The starting design is a 69-residue minibinder with three helices, directed at a phosphohydrolase from Cyanophyceae. It has no reliably modelled position on the target. All structures and changes in binding described here come from computation, not experiment.

Target sequence: MFETVEDAIALLESLSAPAQLVQHHRLVAEAALELVKQLHHLFPEFAFNRQLVLVGAALHDVGKIQHKNEISGSGNHHERDGEKLLLSLDLLPEIARFCRTHAQWHSIDATTEDWLVALADTLWKGCRKQELEAKIIDAIAKQTGKDFWDVFIAADSLFEAIADCGQERLSRSLL

Starting design: MKKKKKKRIKLFKRFLRGLKFIRENFGNAEELEKILKKVEKNEFSDEEKEKLYKAFEEVVEEMKKEKKK

A model of the two together, with the target as the first chain:
């Protein structure tokens, strides 16, 4: 039963993931934790599964164990094969799917958790994705009933703060 | 004084990002009117206000072009 980031990291280690891949997941999960904590603080009425986002962030690239050239290089074979790997280990489909769906955040069947994992995977290294951020901001405004501009100002400030720590996180990266 | 100017410039840049989000997300006209009122309530410099008003005009023109499609 997977419930924590620590459970996800232990799985990666049990699969003999390279140290740089394990550290990558720790850093993305760190950004995900800050994101979900601050979203709850700023917008308590915005509903999503916090635990699912954190575990998804900590496992999203596990397929790179089978595609090590994609750890620091281009390619997307790890997405489908990561999902297959986690399913073969009897992880719940709702967890395993993040391996594929974090890269498919534009899909019509993408969930709020898919968007948040994808955003953590962007912000952790100091990058911003305006289209993805807009989907999240729109969802917050609709769910909370708050004025769109007030939501945008608070959320944009939060995303900027997380991204601003990107150089520090990269300095701790083994890649 | 430098802290106040730094905060104002940061807010100005965030307003510009917000207009870009609305343009790219094809926001409704009611949201644009709310944003214009918020620009007028802030203590932006005359130069910052002029840039924001030009950005508003660009968003409005893009919305007109999309309606004709």
């Amino acid at each position: 039963m997977f419930e924590t980031v620590e459970d996800a990291i232990a799985l990666l280690e049990s699969l003999s993931a390279p140290a740089q891949l394990v550290q990558h997941h720790r850093l993305v999960a760190e950004a995900a934790l800050e994101l979900v904590k601050q979203l709850h603080h700023l917008f308590p009425e915005f509903a999503f599964n916090r635990q699912l986002v954190l575990v998804g962030a900590a496992l999203h690239d596990v397929g790179k164990i089978q595609h090590k050239n994609e750890i620091s290089g281009s390619g997307n074979h790890h997405e489908r094969d990561g999902e297959k790997l986690l399913l073969s280990l009897d992880l719940l489909p709702e967890i395993a799917r993040f391996c594929r769906t974090h890269a498919q955040w534009h899909s019509i069947d993408a969930t709020t958790e898919d968007w948040l994992v994808a955003l953590a995977d962007t912000l952790w290294k100091g990058c911003r994705k305006q289209e993805l951020e807009a989907k999240i901001i729109d969802a917050i405004a609709k769910q909370t009933g708050k004025d769109f501009w007030d939501v945008f100002i608070a959320a944009d400030s939060l995303f900027e703060a997380i991204a601003d720590c990107g150089q520090e996180r990269l300095s701790r990266s083994l890649l | 004084m430098k802290k106040k100017k730094k905060k104002r410039i940061k807010l100005f840049k965030r307003f510009l990002r917000g207009l870009k989000f609305i343009r790219e997300n094809f926001g409704n006209a009611e949201e644009l009117e709310k944003i214009l009122k918020k620009v007028e309530k802030n203590e932006f410099s005359d130069e910052e206000k002029e840039k924001l008003y030009k950005a508003f005009e660009e968003v409005v023109e893009e919305m007109k072009k999309e309606k004709k499609k």

Each mutant is compared with the parent sequence, meaning the best design up to that point.

## Mutant 1: R14N+E31V

The R14N+E31V mutant is predicted to bind less well than the parent sequence and is set aside. It removes a positive charge from binder helix 1 and a negative one from helix 2. Neither design docks convincingly, so contacts cannot explain the difference.

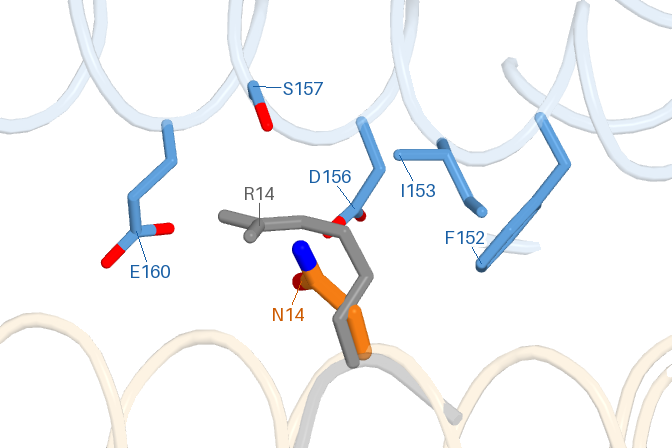
R14N near target F152, I153, D156, S157 and E160, with the old side chain in gray, the new one in orange and target residues in blue. In every panel, a dashed line is a polar contact in that particular model; the text goes by what most predictions agree on, which may be fewer bonds.

## Mutant 2: R17I+E24M

Relative to the parent sequence, R17I+E24M is predicted to disfavor complex formation and is not kept. Both substitutions exchange charged helix 1 residues for hydrophobic ones. The binder's placement remains uncertain, leaving the cause open.

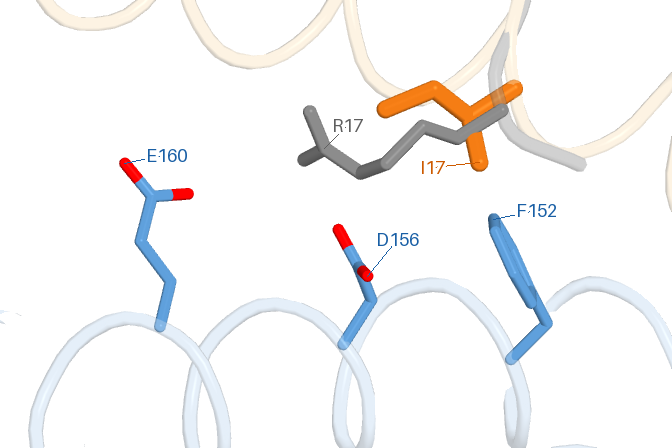
R17I near target F152, D156 and E160.

## Mutant 3: F15Y

The computed outcome of F15Y is improved engagement of the target, and this mutant becomes the parent sequence. The binder now takes a defined position, with Y15 on helix 1 lying against target W149 and I153 and hydrogen bonding to W149. Tyrosine retains an aromatic ring for this hydrophobic patch, and its added hydroxyl may help settle the orientation.

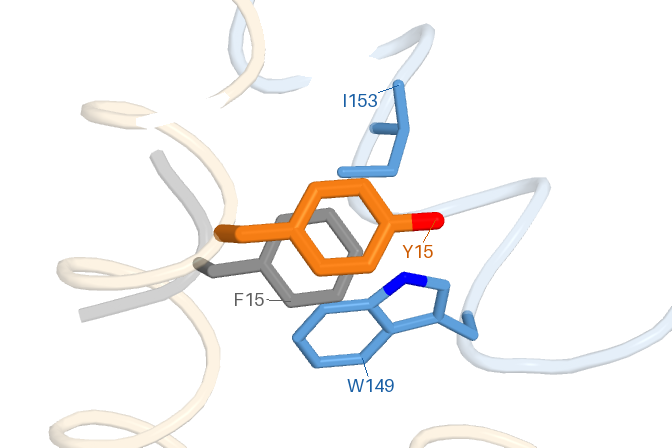
F15Y with target W149 and I153.

## Mutant 4: F21M+I35V

The F21M+I35V mutant outperforms the parent sequence in predicted binding, and both substitutions are carried forward. On helix 1, F21 rests against target Q130, A134, F148 and F152. M21 gives up F148 but adds E133 and I137, suggesting that a flexible chain follows this surface better than a rigid ring.

On helix 2, V35 maintains the contact I35 makes with target W149. Binder R14 gains packing against target F152, while Y15 loses its hydrogen bond. The benefit cannot be assigned to either substitution alone.

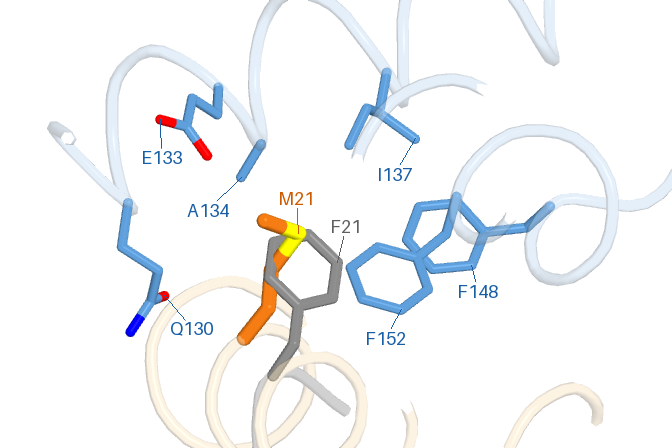
F21M with target Q130, E133, A134, I137, F148 and F152.

## Mutant 5: R14P+L19V+E31F+V35N

In the model, R14P+L19V+E31F+V35N strongly disfavors complex formation, so the parent sequence stands. Binder R14 packs along target F152, I153, D156 and S157 and forms salt bridges with D156 and E160. P14 only grazes that surface, has no charge and may distort helix 1. Salt bridges from binder R17 to target E160 and binder K38 to target D150 also disappear.

V19, like L19, just brushes target W149. F31 retains contact with target F148, and N35 still lies against W149, adding a hydrogen bond. Proline is the likeliest cause of the loss, though it is not tested alone.

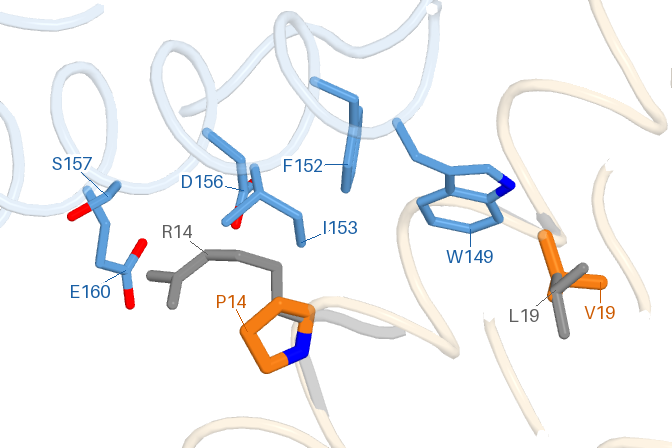
R14P and L19V with target W149, F152, I153, D156, S157 and E160.

## Mutant 6: E31L

For E31L, the predicted outcome is better engagement, and the substitution is retained. E31 on helix 2 lies against target F148 but puts a negative charge close to target D147. Leucine keeps the F148 contact, probably suiting the aromatic ring better while relieving the repulsion. The gain comes even though binder I22 loses contact with F148.

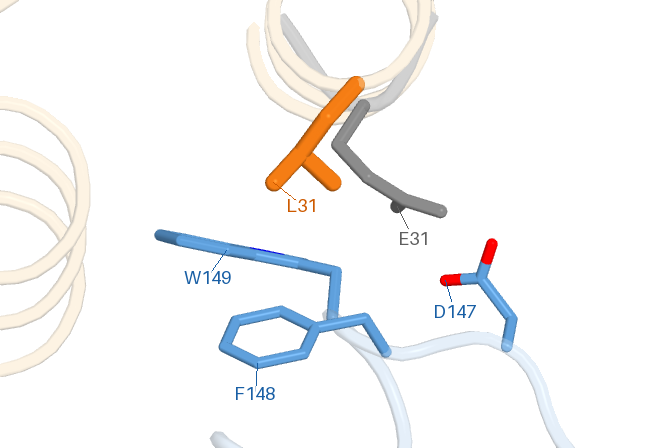
E31L with target D147, F148 and W149.

## Mutant 7: R14K+N25E+A29L+F56I

The R14K+N25E+A29L+F56I mutant is expected to bind better than the parent sequence and replaces it. K14 preserves the salt bridges to target D156 and E160 and hydrogen bonds to S157, where arginine packs. At the far end of helix 1, N25 contacts only target A134. E25 adds packing against E131 and a hydrogen bond to Q130, although it shares the charge of E131.

Binder K20 also gains a hydrogen bond to target Q130, and K38 a salt bridge to target D147. Positions 29 and 56, on helices 2 and 3, make no lasting target contact before or after. The added polar contacts plausibly help, but individual contributions are unresolved.

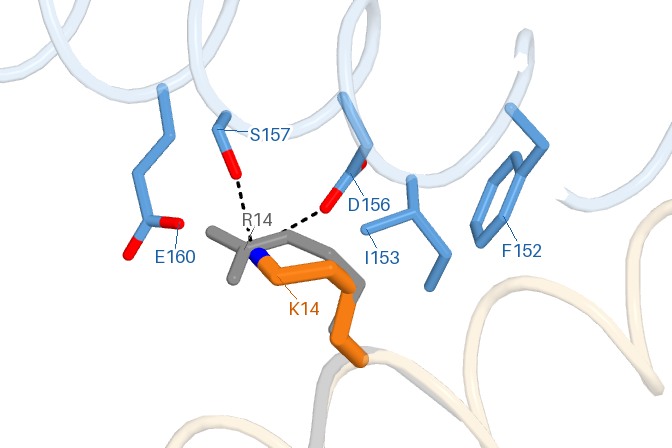
R14K with target F152, I153, D156, S157 and E160.

## Mutant 8: E24M

E24M appears in the model to disfavor complex formation and is discarded. E24 on helix 1 hydrogen bonds to target Q130, whereas methionine only rests against Q130 and E131. Binder K14 loses its salt bridges and bonds instead to the backbone of target I153. The Y15 hydrogen bond to target W149, present again in the parent sequence, also goes. New packing by binder R17 and K20 apparently does not compensate, suggesting that this polar edge prefers a hydrogen-bonding partner.

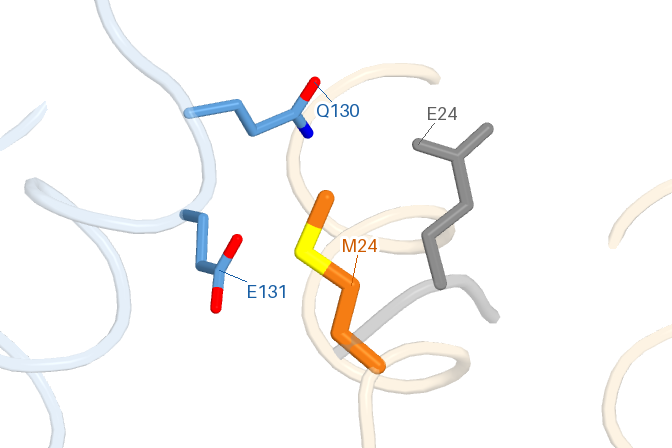
E24M with target Q130 and E131.

## Mutant 9: I22V+E40P

The computed effect of I22V+E40P on engagement is a loss, leaving the parent sequence unchanged. I22 on helix 1 packs against target F148 and W149, which the shorter valine scarcely reaches here. The K14 salt bridges and Y15 hydrogen bond are again lost. Position 40 has no stable target contact with either residue, but proline could disturb helix 2 and shift the interface indirectly.

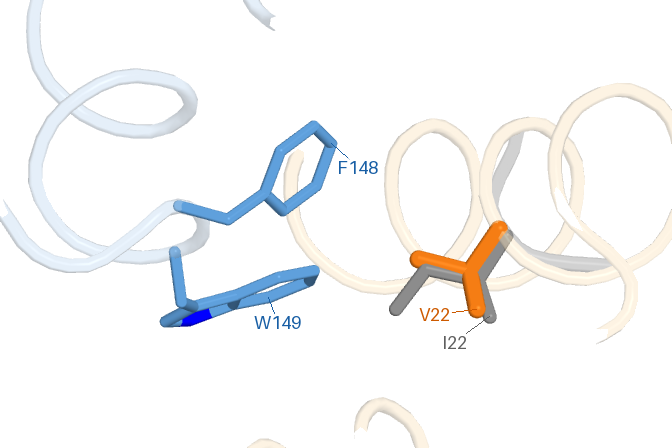
I22V with target F148 and W149.

## Mutant 10: K2S

Predicted binding of the K2S mutant roughly matches that of the parent sequence, which is kept. Neither residue engages the target from the start of helix 1. The salt bridge between binder K38 and target D147 disappears, apparently at little cost.

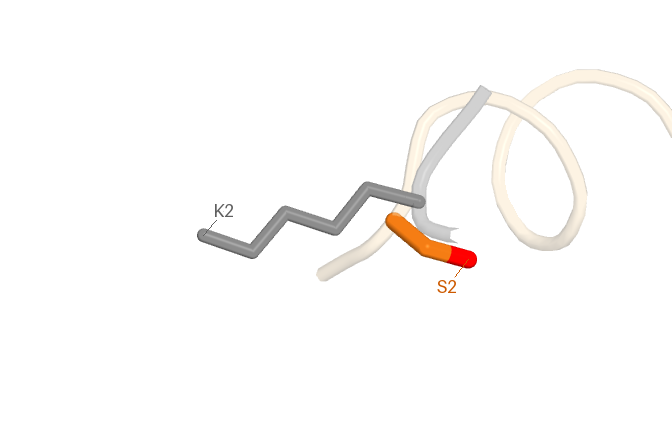
K2S, with no target residue close enough to be drawn.

## Mutant 11: K10I+Y15R+E25L+K38Q

Relative to the parent sequence, K10I+Y15R+E25L+K38Q is predicted to disfavor complex formation sharply and is dropped. The binder no longer has a dependable position. K10 only skims target E160, but the other replaced residues do more: Y15 lies against target W149 and I153, E25 bonds to Q130, and K38 pairs with D147 and D150. Removing an aromatic anchor and these polar partners together may explain the size of the loss.

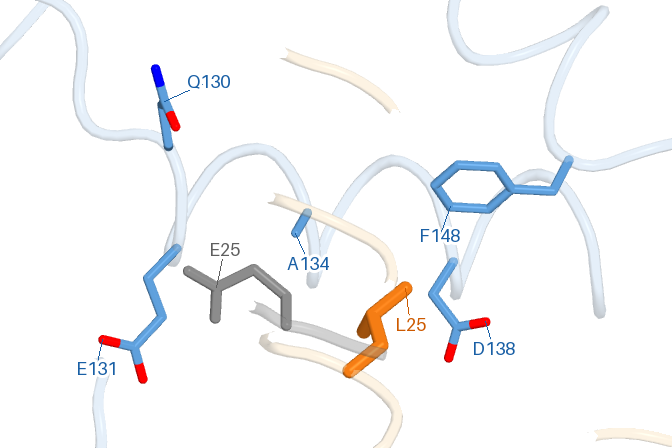
E25L with target Q130, E131, A134, D138 and F148.

## Mutant 12: K14R+I22Y

The modelled outcome of K14R+I22Y is a large loss of engagement, and neither substitution is kept. R14 maintains the salt bridges to target D156 and E160, while Y22 touches target W149 but no longer F148. Hydrogen bonds from binder Y15 and K20 vanish, as does M21 packing against target E133, despite some new packing elsewhere. Since earlier parent sequences accommodate R14, the bulky tyrosine is the more likely problem.

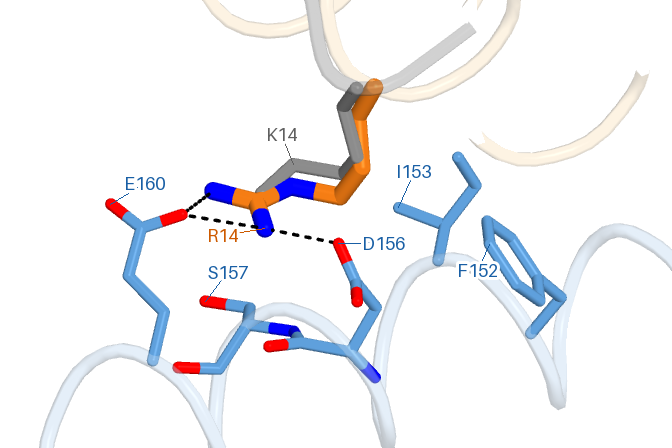
K14R with target F152, I153, D156, S157 and E160.

## Mutant 13: K20V+V35L

The K20V+V35L mutant parallels the parent sequence in computed binding and is not adopted. V20 cannot form the K20 hydrogen bond to target Q130, while L35 packs against target W149 as valine does. Binder L11 and R17 gain packing against target I153 and F152, respectively, and K14 trades some contacts. Both substitutions seem tolerated, although opposing effects could cancel.

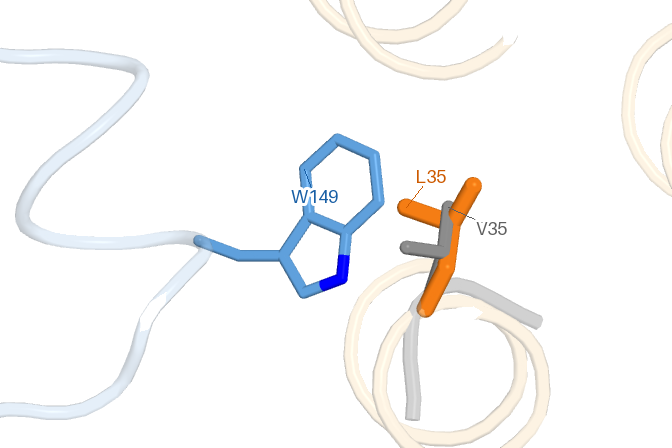
V35L with target W149.

## Mutant 14: I22V+K34S

I22V+K34S is predicted to favor complex formation and yields a new parent sequence. On helix 2, K34 is only marginally in contact with target D147, whereas the small, polar S34 hydrogen bonds to W149. V22 now packs against both target F148 and W149, and L11, K14 and R17 shift as in mutant 13.

The contrast with mutant 9 suggests that the effect of V22 depends on the accompanying substitution. The serine bond is a plausible source of the gain, but it is not isolated.

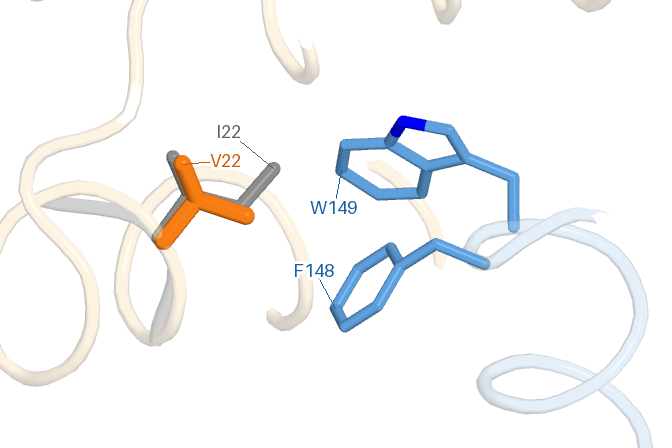
I22V with target F148 and W149.

## Mutant 15: V60I

The predicted outcome of V60I is essentially no change in engagement, so the parent sequence remains. This conservative substitution lies on helix 3, where neither side chain makes a persistent target contact.

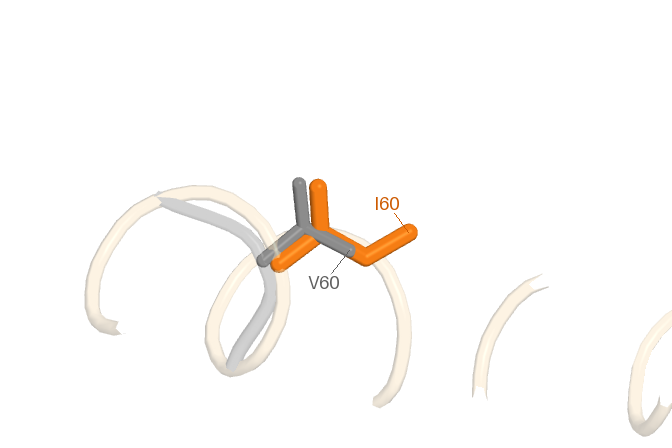
V60I, with no target residue near enough to appear.

## Mutant 16: V35L+E48N

The V35L+E48N mutant falls far below the parent sequence in predicted binding and is set aside. V35 packs against target W149 in the parent sequence, but the mutant cannot be placed reliably. E48 on helix 3 has no regular target contact, and L35 is tolerated in mutant 13, so contacts do not explain this result.

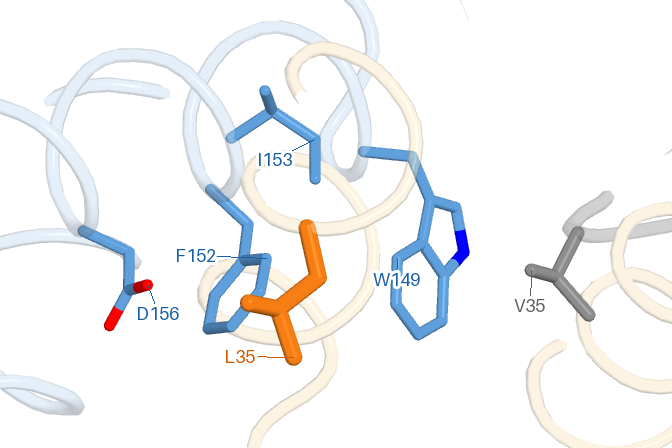
V35L, laid onto the earlier design's pose, with target W149, F152, I153 and D156.

## Mutant 17: L19E+E25R

By prediction, L19E+E25R strongly disfavors complex formation and is not carried forward. The binder's position again becomes uncertain. L19E puts a charge where leucine lies against target W149, which may be costly. E25R replaces a hydrogen-bonding partner of target Q130, and any attraction to nearby E131 is evidently insufficient. Their separate effects are unknown.

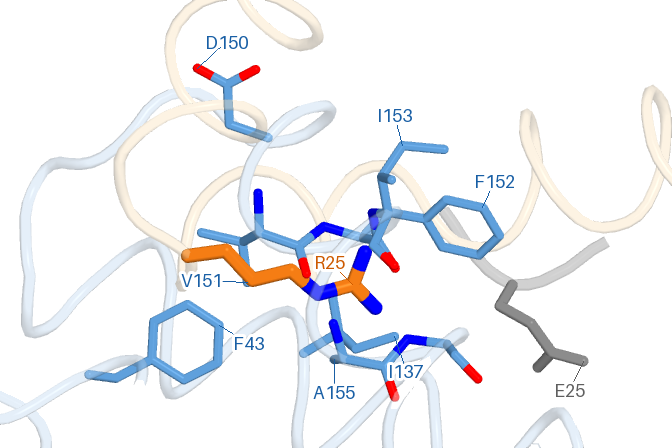
E25R, laid onto the earlier design's pose, with target F43, I137, D150, V151, F152, I153, A155 and D156.

## Final design and target preferences

The best design is mutant 14, which carries R14K+F15Y+F21M+I22V+N25E+A29L+E31L+K34S+I35V+F56I. It is predicted to bind far better than the starting design, with a confidently modelled interface.

Final sequence: MKKKKKKRIKLFKKYLRGLKMVREEFGNLELLESVLKKVEKNEFSDEEKEKLYKAIEEVVEEMKKEKKK

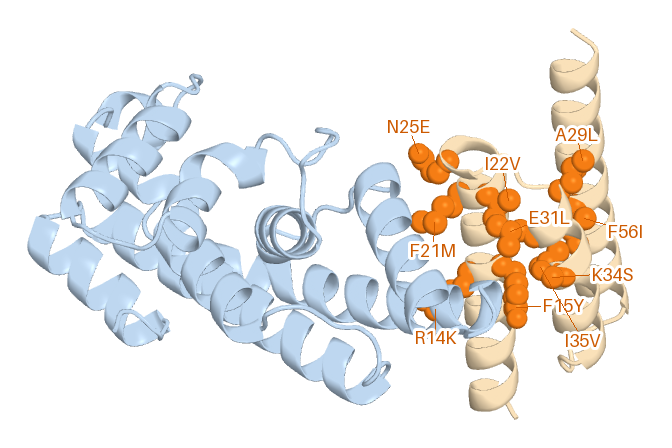
The final complex, with the target in pale blue, the binder in pale orange and side chains that differ from the start as orange spheres.

The predictions favor a hydrophobic center, built from binder helices 1 and 2, covering target F148, W149, F152 and I153. Binder Y15 lies against W149 and I153, though its hydrogen bond is absent from the final model. Aliphatic side chains at 11, 19, 22, 31 and 35 fill in around this patch, and the small, polar S34 bonds to W149. Flexible M21 and aromatic F26 extend the packing toward target A134, I137 and D138.

Around that center, the models favor positive charges facing the target's acidic residues: K14 toward D156 and E160, R17 toward D156, and K38 toward D147 and D150. Hydrogen-bonding side chains suit the edge at target Q130, with the clearest evidence for binder E24, supported by E25 and K20.

The predictions argue against an acidic residue at binder position 31 and methionine at 24. Less certainly, because these come in combinations, they disfavor proline within the contacting helices, a bulky ring at 22, and charges at 15 or 19 against target W149.